# Nanobody design against an Azospirillum XRE family transcription factor

The target is an XRE family transcription factor from Azospirillum.

Target sequence: MTDEDIARQIAEDPDAPPDLSDAPPELVRVIHPPGGVNVRGIRAKLDLTQEEFAGRFGFSVNHLRDWEQGRTQPDASTQILLLVIEREPELVAAVVAQKSVGWSA

Starting nanobody, numbered sequentially along the chain: EVQLVESGGGVVQPGGSLRLSCAASGSSFSNYFVAWYRQAPGKQRELVALIDTEGNTTSADSVKGRFTISRVNAKDTVYLQMNSLRPEDTALYYCYMLKITENAAYFYWGQGTLVTVSS

Modelled complex:
């Protein structure tokens, strides 16, 4: 099996995690729950406090604190939303502000 | 496989108008948030306008009052009407679709359509 065969096989696997590092946006088509999300890392990239992050994206600040401390894990739908927030924070914030609702999946 | 096809870009003089279209193949628009982004040379991609699944719209402050996003779900097409164009609107315009479910997020980018505003 050549390196080209392996690369083609990976590119055709719909369950393989997408490579989001410096990837063009059109290469990321589906995100599945990864079983863990670096919530503190996502918030740090956006330079938001826990209170600002929770308010902007419609989360309970207590849930956010528990996730970052490892006391609980976000559920699968929330993990997906957090990954979407990492990629498109302004879009998600605009949706939340327009509807005045939080995301709970 | 879902594909997005943008069209309607071109060269226009300042003060002119263009209408961009974004059509989906392989899937229906009805359950997707649809947005237009743009990227000028040497700049980061920025959100221009958004239309949600219920038809509510939001526009960036830089284009508010000049650009209008709309959707026709029966045609699986979203439009961006661009009026009073300025040279700073020159960019590659991308269509973007997003759907979030309990089990996955689905999102897709088009290839882009070029808009050039110059005399």
């Amino acid at each position: 099996m050549t390196d080209e065969d392996i690369a083609r096989q990976i590119a055709e696997d719909p369950d393989a995690p997408p490579d989001l590092s410096d990837a063009p946006p059109e290469l990321v088509r589906v995100i599945h729950p990864p079983g863990g999300v670096n919530v503190r890392g996502i918030r740090a990239k956006l330079d938001l406090t826990q209170e600002e992050f929770a308010g902007r994206f419609g989360f309970s600040v207590n849930h956010l604190r528990d996730w970052e401390q490892g006391r609980t894990q976000p559920d699968a739908s929330t993990q997906i939303l957090l990954l979407v927030i990492e990629r498109e924070p302004e879009l998600v914030a605009a949706v939340v502000a327009q509807k005045s609702v939080g995301w709970s999946a | 496989e879902v594909q997005l096809v943008e069209s309607g870009g071109g060269v226009v003089q300042p003060g002119g108008s263009l209408r961009l279209s974004c059509a989906a193949s392989g899937s229906s628009f009805s359950n997707y948030f649809v947005a237009w982004y743009r990227q000028a040379p040497g700049k980061q991609r920025e959100l221009v306008a958004l239309i949600d699944t219920e038809g509510n719209t939001t526009s960036a402050d830089s284009v508010k009052g000049r650009f209008t996003i709309s959707r026709v779900n029966a045609k699986d097409t979203v439009y961006l009407q661009m009026n009073s164009l300025r040279p700073e609107d020159t960019a590659l315009y991308y269509c973007y679709m997003l759907k979030i479910t309990e089990n996955a997020a689905y999102f897709y980018w088009g290839q882009g359509t070029l808009v050039t505003v110059s005399s």

Every structure and outcome here comes from a prediction of the interface, and none from a measurement.

## Round 1: p.Asn103Ile

With p.Asn103Ile in CDR3, the binder ranks about the same as the starting sequence. Asn103 only grazes target Ile31, His32, Pro33 and Ile80. In a shifted pose, the hydrophobic isoleucine lies against target Met1 and Gln9, while binder Ser27 and Tyr32 hydrogen-bond to target Asp15. These new contacts bring no predicted advantage, and the substitution is dropped.

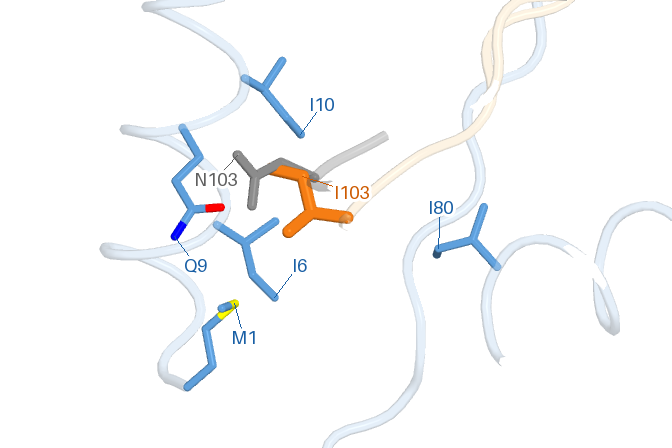
The p.Asn103Ile site, with the old binder laid onto the new pose, shows the old side chain in gray, the new in orange, and target Met1, Ile6, Gln9, Ile10 and Ile80 in blue. Each close-up shows one of several predicted models, with close polar atoms joined by dashes; the description keeps to bonds found in a majority of the models.

## Round 2: p.Glu54Gln and p.Ile100Asp

Combining p.Glu54Gln in CDR2 with p.Ile100Asp in CDR3 is expected to reduce affinity sharply. In the parent sequence, Glu54 forms a salt bridge with target Lys99, and Ile100 rests against target Val84 and Trp103. The variant cannot be placed reliably. Losing a charge pair and putting a carboxylate on a hydrophobic patch could both be costly, but their effects are not separated.

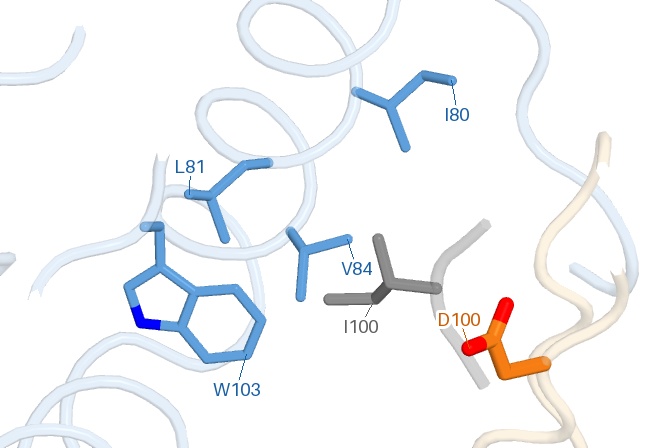
The p.Ile100Asp site, laid onto the earlier pose, with target Ile80, Leu81, Val84 and Trp103.

## Round 3: p.Thr58Val and p.Glu102Arg

The pair p.Thr58Val in CDR2 and p.Glu102Arg in CDR3 leaves the ranking essentially unchanged. Both original residues make only marginal contact. As the pose shifts, Val58 settles against target Ala94 and Gln98, and Arg102 against target Ser77. Closer contact with these helical residues yields no net gain, so the parent sequence stays.

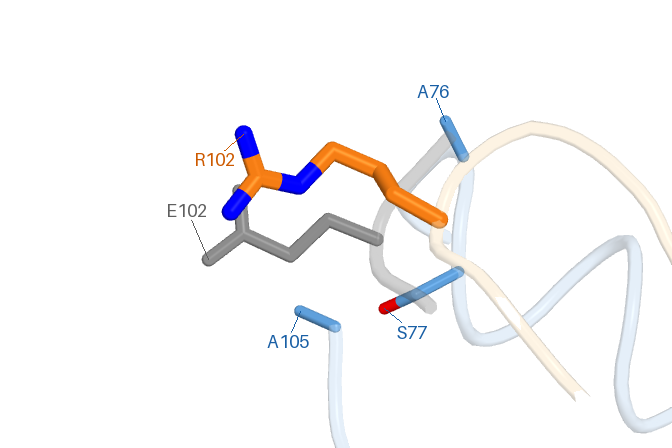
The p.Glu102Arg substitution beside target Ala76, Ser77 and Ala105.

## Round 4: p.Tyr106Lys

The CDR3 substitution p.Tyr106Lys is expected to enhance affinity, and it enters the parent sequence. Tyrosine and lysine both lean on Val30 in a target strand, suggesting that lysine's hydrocarbon stem can stand in for the ring. That would explain why the swap is tolerated, but the contacts do not explain the improvement.

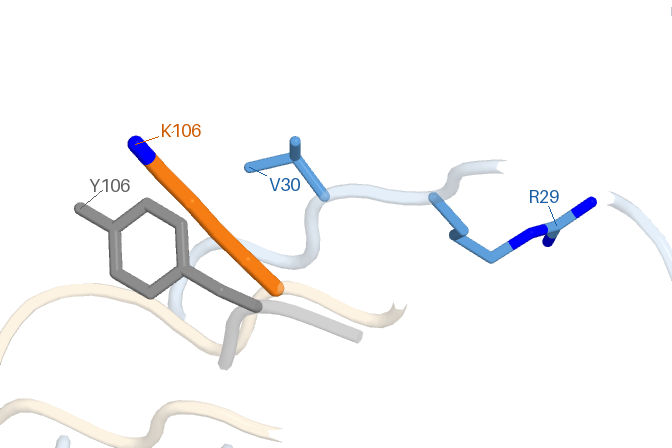
The p.Tyr106Lys substitution with target Arg29 and Val30.

## Round 5: p.Glu102Lys and p.Ala104Leu

By the model, a binder carrying p.Glu102Lys and p.Ala104Leu in CDR3 is far less likely to bind. Beforehand, Glu102 skims target Pro33, Ala76, Ser77 and Ile80, and Ala104 skims target Ile31, His32 and Ile80. Afterward, no dependable pose emerges. The reversed charge or the bulkier leucine may disturb the loop, though neither can be blamed individually.

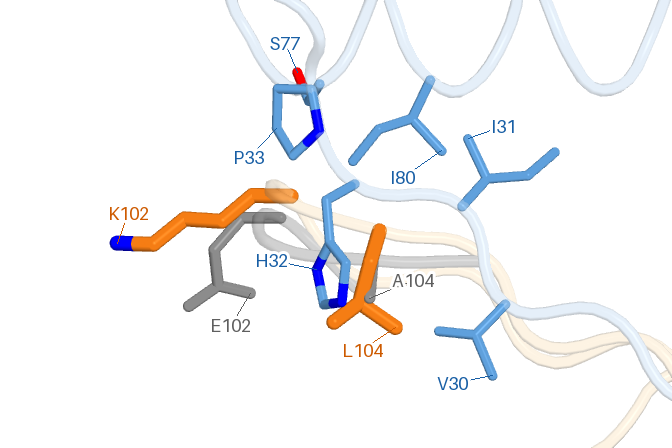
The p.Glu102Lys and p.Ala104Leu variant, laid onto the earlier pose, near target Val30, Ile31, His32, Pro33, Ser77 and Ile80.

## Round 6: p.Phe33Tyr and p.Phe107Ile

Together, p.Phe33Tyr in CDR1 and p.Phe107Ile in CDR3 rank better, and both are carried forward. Tyr33 keeps an aromatic ring against target Val95. Ile107 preserves the backbone hydrogen bond with target Arg29 but gives up phenylalanine's packing against target Arg29, Ile31, Val84 and Arg87.

Nearby, binder Leu98 gains contact with target Val84 and binder Ala105 with target Ile31, while binder Asn103 loses a backbone hydrogen bond to target His32. The smaller isoleucine may let its neighbors settle closer, but the credit belongs to the pair.

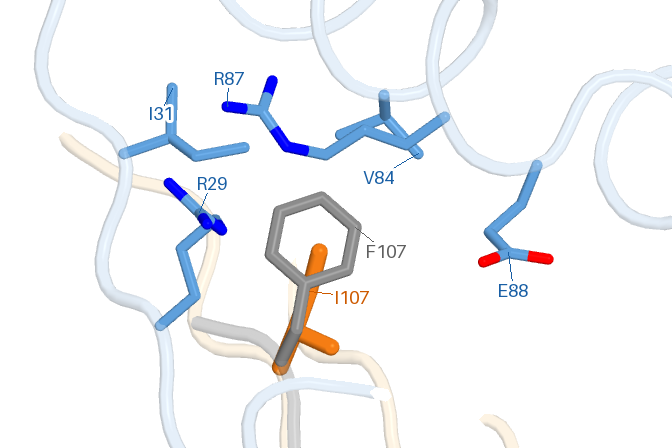
The p.Phe107Ile substitution among target Arg29, Ile31, Val84, Arg87 and Glu88.

## Round 7: p.Tyr33His

On its own, p.Tyr33His in CDR1 ranks far worse than the parent sequence. Histidine still meets target Val95, and binder Leu98, Ile100 and Trp109 even gain contacts with target Leu91, Val84 and Arg29, respectively. The contacts therefore do not account for the drop. One inference is that this hydrophobic spot suits the larger rings of phenylalanine and tyrosine better than a polar imidazole.

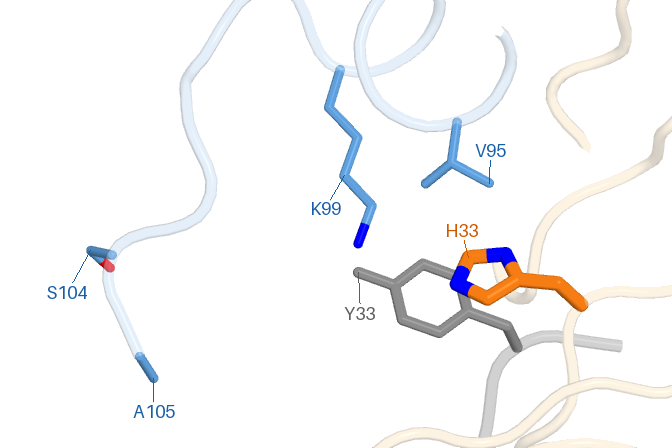
The p.Tyr33His substitution with target Val95, Lys99, Ser104 and Ala105.

## Round 8: p.Asn103Ser and p.Tyr108Asp

The CDR3 substitutions p.Asn103Ser and p.Tyr108Asp are expected to reduce affinity. Ser103 gains a backbone hydrogen bond to target His32, and position 108 trades packing against target Val28 for a salt bridge with target Arg29.

The pose shifts, and binder Tyr96 and Leu98 gain contacts with target Glu88 and Leu91. However, binder Lys106 leaves target Val30, and target Leu27 loses both its backbone bond to binder Trp109 and its contact with binder Gln111. Loosening along the target strand plausibly outweighs the new polar bonds.

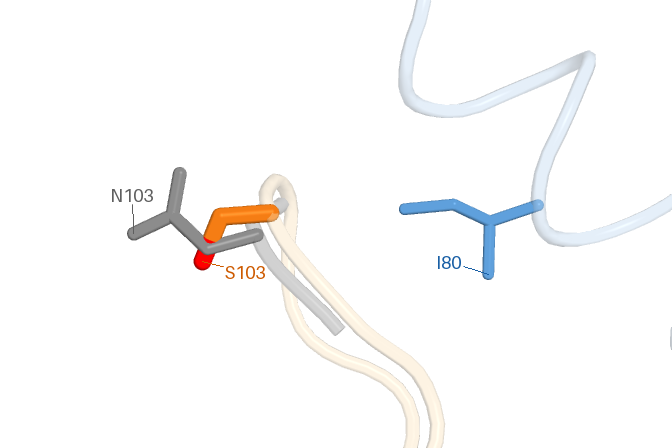
The p.Asn103Ser site and target Ile80, with the old binder laid onto the new pose.

## Round 9: p.Thr58Ser

Predicted affinity holds about steady with p.Thr58Ser in CDR2, which is not kept. Threonine only brushes target Gln98, whereas serine sits against it and hydrogen-bonds to it through both backbone and side chain. Such bonds may gain little because they replace bonds to water.

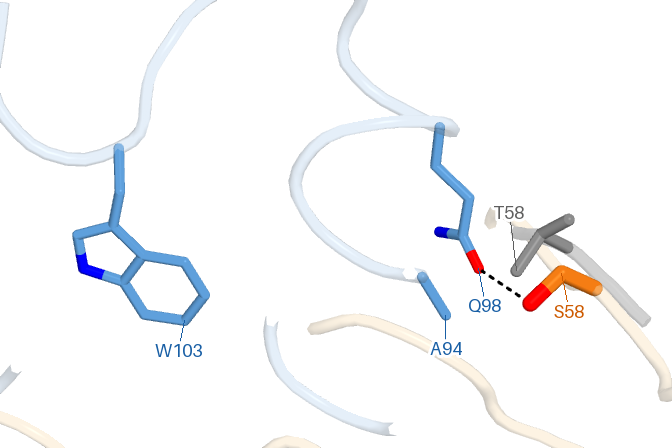
The p.Thr58Ser substitution near target Ala94, Gln98 and Trp103.

## Round 10: p.Leu50Pro and p.Ile107Leu

The design ranks worse with p.Leu50Pro in CDR2 and p.Ile107Leu in CDR3. Leu50 covers Leu91 and Ala94 on a target helix, which proline scarcely reaches. Leu107 retains the backbone bond with target Arg29 and adds packing against target Arg29 and Ile31, while binder Ala105 loses its own packing there on Ile31. Proline's short reach and constrained backbone make it a plausible cause, although it is not tested alone.

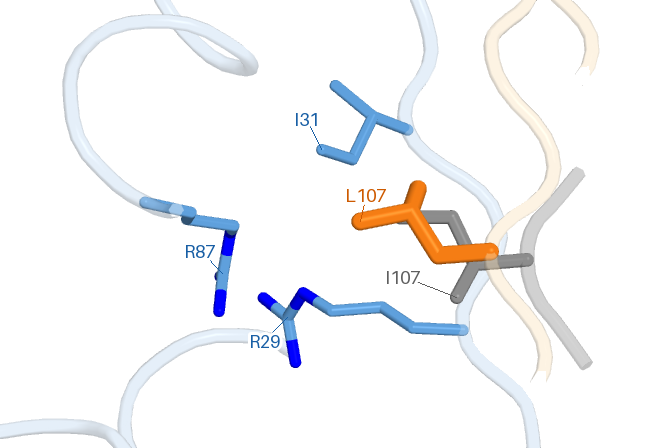
The p.Ile107Leu substitution with target Arg29, Ile31 and Arg87.

## Round 11: p.Ala35Phe and p.Asn103Arg

A large reduction in affinity is expected from p.Ala35Phe in CDR1 with p.Asn103Arg in CDR3. Arg103 remains as peripheral as asparagine. Phe35 presses against target Leu91 and Val95, where alanine hardly reaches Leu91, and the pose moves.

Binder Tyr33 gains contact with target Lys99, and binder Leu50 and Asp52 with target Gln98. Meanwhile, target Glu88 loses its hydrogen bond from binder Tyr37 and its packing with binder Tyr96, and target Leu91 loses binder Leu50. The added ring may wedge the binder out of its earlier fit.

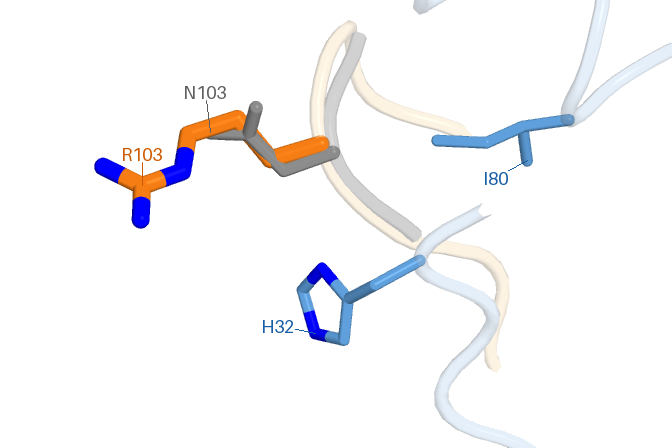
The p.Asn103Arg site near target His32 and Ile80, with the old binder laid onto the new pose.

## Round 12: p.Leu50Gly and p.Tyr96Gly

With p.Leu50Gly in CDR2 and p.Tyr96Gly in CDR3, the model finds binding much less likely. In the parent sequence, Leu50 contacts target Leu91 and Ala94, and Tyr96 contacts target Glu88 and Leu91. The variant has no trustworthy pose. Glycine removes both side chains and adds flexibility, probably dismantling the hydrophobic cover around target Leu91.

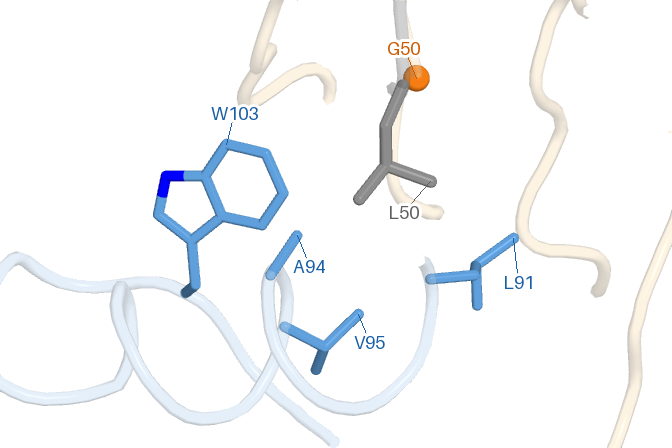
The p.Leu50Gly site, laid onto the earlier pose, with target Leu91, Ala94, Val95 and Trp103.

## Round 13: p.Asn56Asp and p.Ile107Ala

Pairing p.Asn56Asp in CDR2 with p.Ile107Ala in CDR3 ranks worse. Asn56 has no consistent partner, but in the shifted pose Asp56 touches target Gln98 and makes a backbone hydrogen bond to it. Binder Asp52 also gains a salt bridge with target Lys99, and binder Ile100 a contact with target Val84.

Ala107, however, loses the backbone bond with target Arg29. Phenylalanine, isoleucine and leucine all keep that bond, suggesting that a sizable hydrophobic side chain holds this backbone in place.

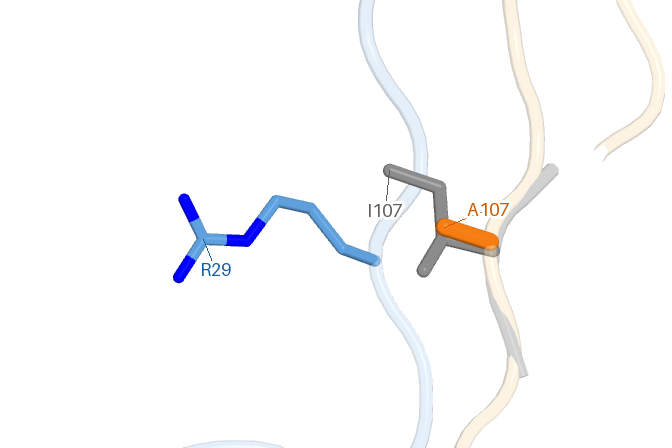
The p.Ile107Ala site and target Arg29, with the old binder laid onto the new pose.

## Round 14: p.Asn103Asp

The CDR3 substitution p.Asn103Asp ranks roughly level with the parent sequence and is set aside. Aspartate makes a backbone hydrogen bond to target His32, which asparagine only brushes. As in round 9, extra hydrogen bonding does not improve the prediction.

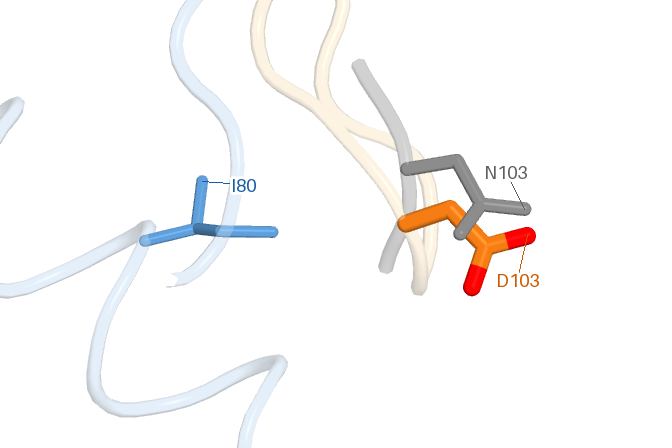
The p.Asn103Asp substitution beside target Ile80.

## Round 15: p.Asn56Asp and p.Thr101Asn

Introducing p.Asn56Asp in CDR2 and p.Thr101Asn in CDR3 makes binding more likely, by the model, and both join the parent sequence. Position 56 goes from no steady contact to a light touch on target Gln98, and Asn101 grazes target Ile80 just as threonine does.

The clearer change is at binder Ile100, which now nestles against target Ile80 and Leu81. The benefit may thus be indirect, through a better-seated CDR3, and cannot be assigned to either substitution alone.

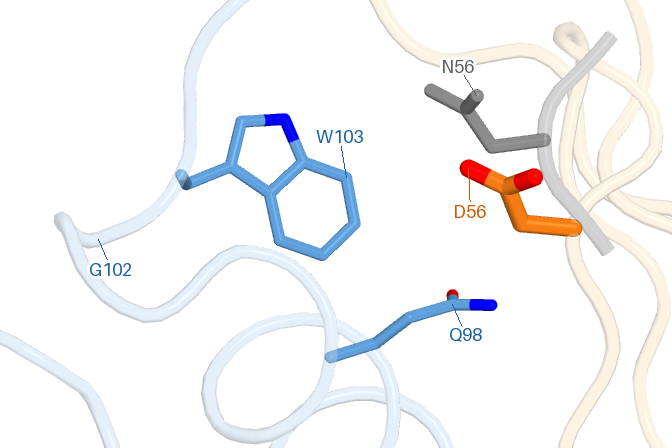
The p.Asn56Asp substitution with target Gln98, Gly102 and Trp103.

## Round 16: p.Ser28Asp

In CDR1, p.Ser28Asp is expected to reduce affinity. Neither serine nor aspartate has a stable contact with the target, so the contacts offer no explanation. An effect of the added negative charge on loop shape or longer-range electrostatics is possible.

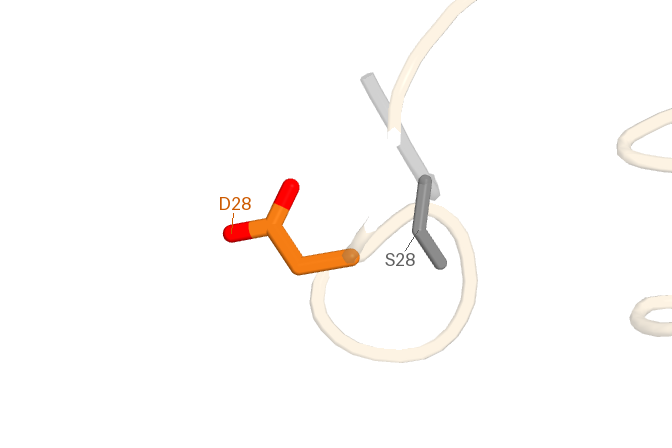
The p.Ser28Asp substitution, with no target residue close enough to be drawn.

## Round 17: p.Ile100Val

The CDR3 substitution p.Ile100Val ranks worse. Isoleucine fits against target Ile80, Leu81 and Trp103, whereas valine, one carbon smaller, only skims Ile80. Binder Trp109 also loses contact with target Pro25. Since both side chains are hydrophobic and branched, this patch appears to need isoleucine's reach as well as its chemistry.

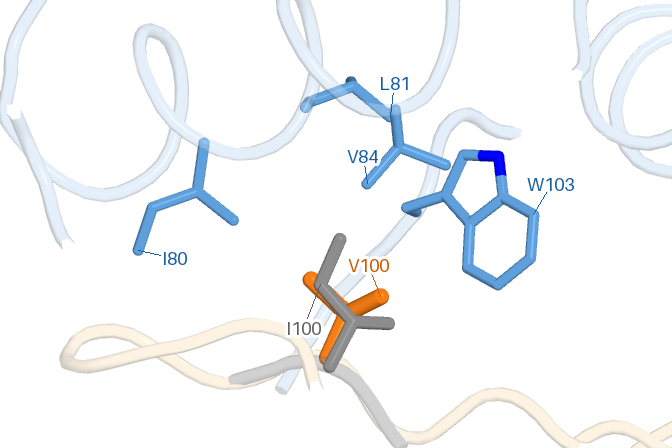
The p.Ile100Val substitution among target Ile80, Leu81, Val84 and Trp103.

## Round 18: p.Thr58Ser and p.Asn103Asp

The combination of p.Thr58Ser in CDR2 and p.Asn103Asp in CDR3 ranks far worse. Ser58 turns a glancing contact with target Gln98 into a hydrogen bond, while Asp103 stays peripheral. Binder Asp52 and Leu98 gain contacts with target Gln98 and Leu91, but the binder's framework Trp109 loses its packing against target Pro25 and Leu27.

That loss may contribute, though it does not clearly explain so large a drop. Each substitution is neutral alone in an earlier parent sequence, so tolerance need not survive a new combination or background.

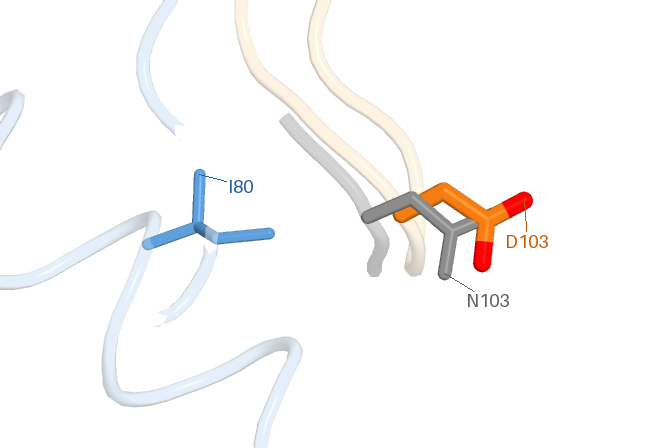
The p.Asn103Asp site and target Ile80, with the old binder laid onto the new pose.

## What the target wants from a binder

The best design comes from round 15 and carries p.Phe33Tyr, p.Asn56Asp, p.Thr101Asn, p.Tyr106Lys and p.Phe107Ile. It ranks far better than the start, and its interface is predicted with confidence.

Final sequence: EVQLVESGGGVVQPGGSLRLSCAASGSSFSNYYVAWYRQAPGKQRELVALIDTEGDTTSADSVKGRFTISRVNAKDTVYLQMNSLRPEDTALYYCYMLKINENAAKIYWGQGTLVTVSS

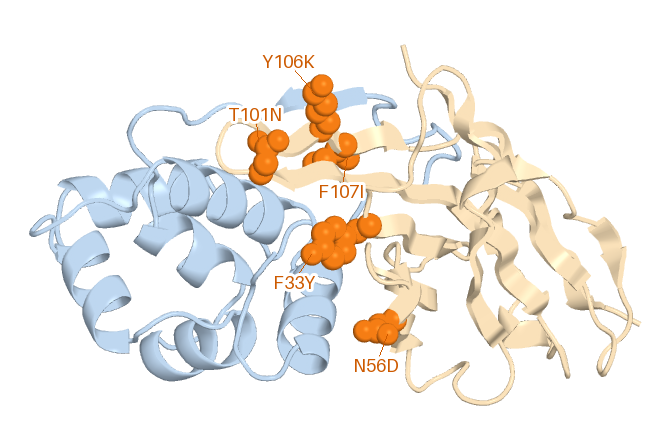
The whole final complex, with the target in pale blue, the binder in pale orange and the side chains that differ from the start as orange spheres.

Along the target strand and its adjoining loop, the predictions favor backbone pairing of binder Ala105, Ile107 and Trp109 with target Ile31, Arg29 and Leu27. A sizable hydrophobic residue at binder position 107 appears to support this pairing. Lysine is preferred to tyrosine at 106, while binder Tyr108 covers target Val28 and binder Trp109 covers target Pro25 and Leu27.

On the target helices, the predictions favor well-fitted hydrophobic side chains. These include isoleucine at binder position 100 for target Ile80, Leu81 and nearby Trp103, binder Leu98 for target Val84, and binder Leu50 and Tyr96 around target Leu91. Target Val95 suits tyrosine or phenylalanine at binder position 33. Polar links complete the modelled interface, joining binder Tyr37, Leu47, Asp52 and Thr57 to target Glu88, Glu90, Lys99 and Gln98, respectively.

In the binder, the predictions disfavor histidine at 33, valine at 100 and aspartate at 28. Paired substitutions also argue, less directly, against stripping the side chains at 50, 96 or 107, adding bulk at 35, or placing aspartate at 100 or 108. Extra hydrogen bonds from positions 58 and 103 bring no predicted gain, so the model favors preserving the strand pairing and hydrophobic fit over adding polar contacts at the edge.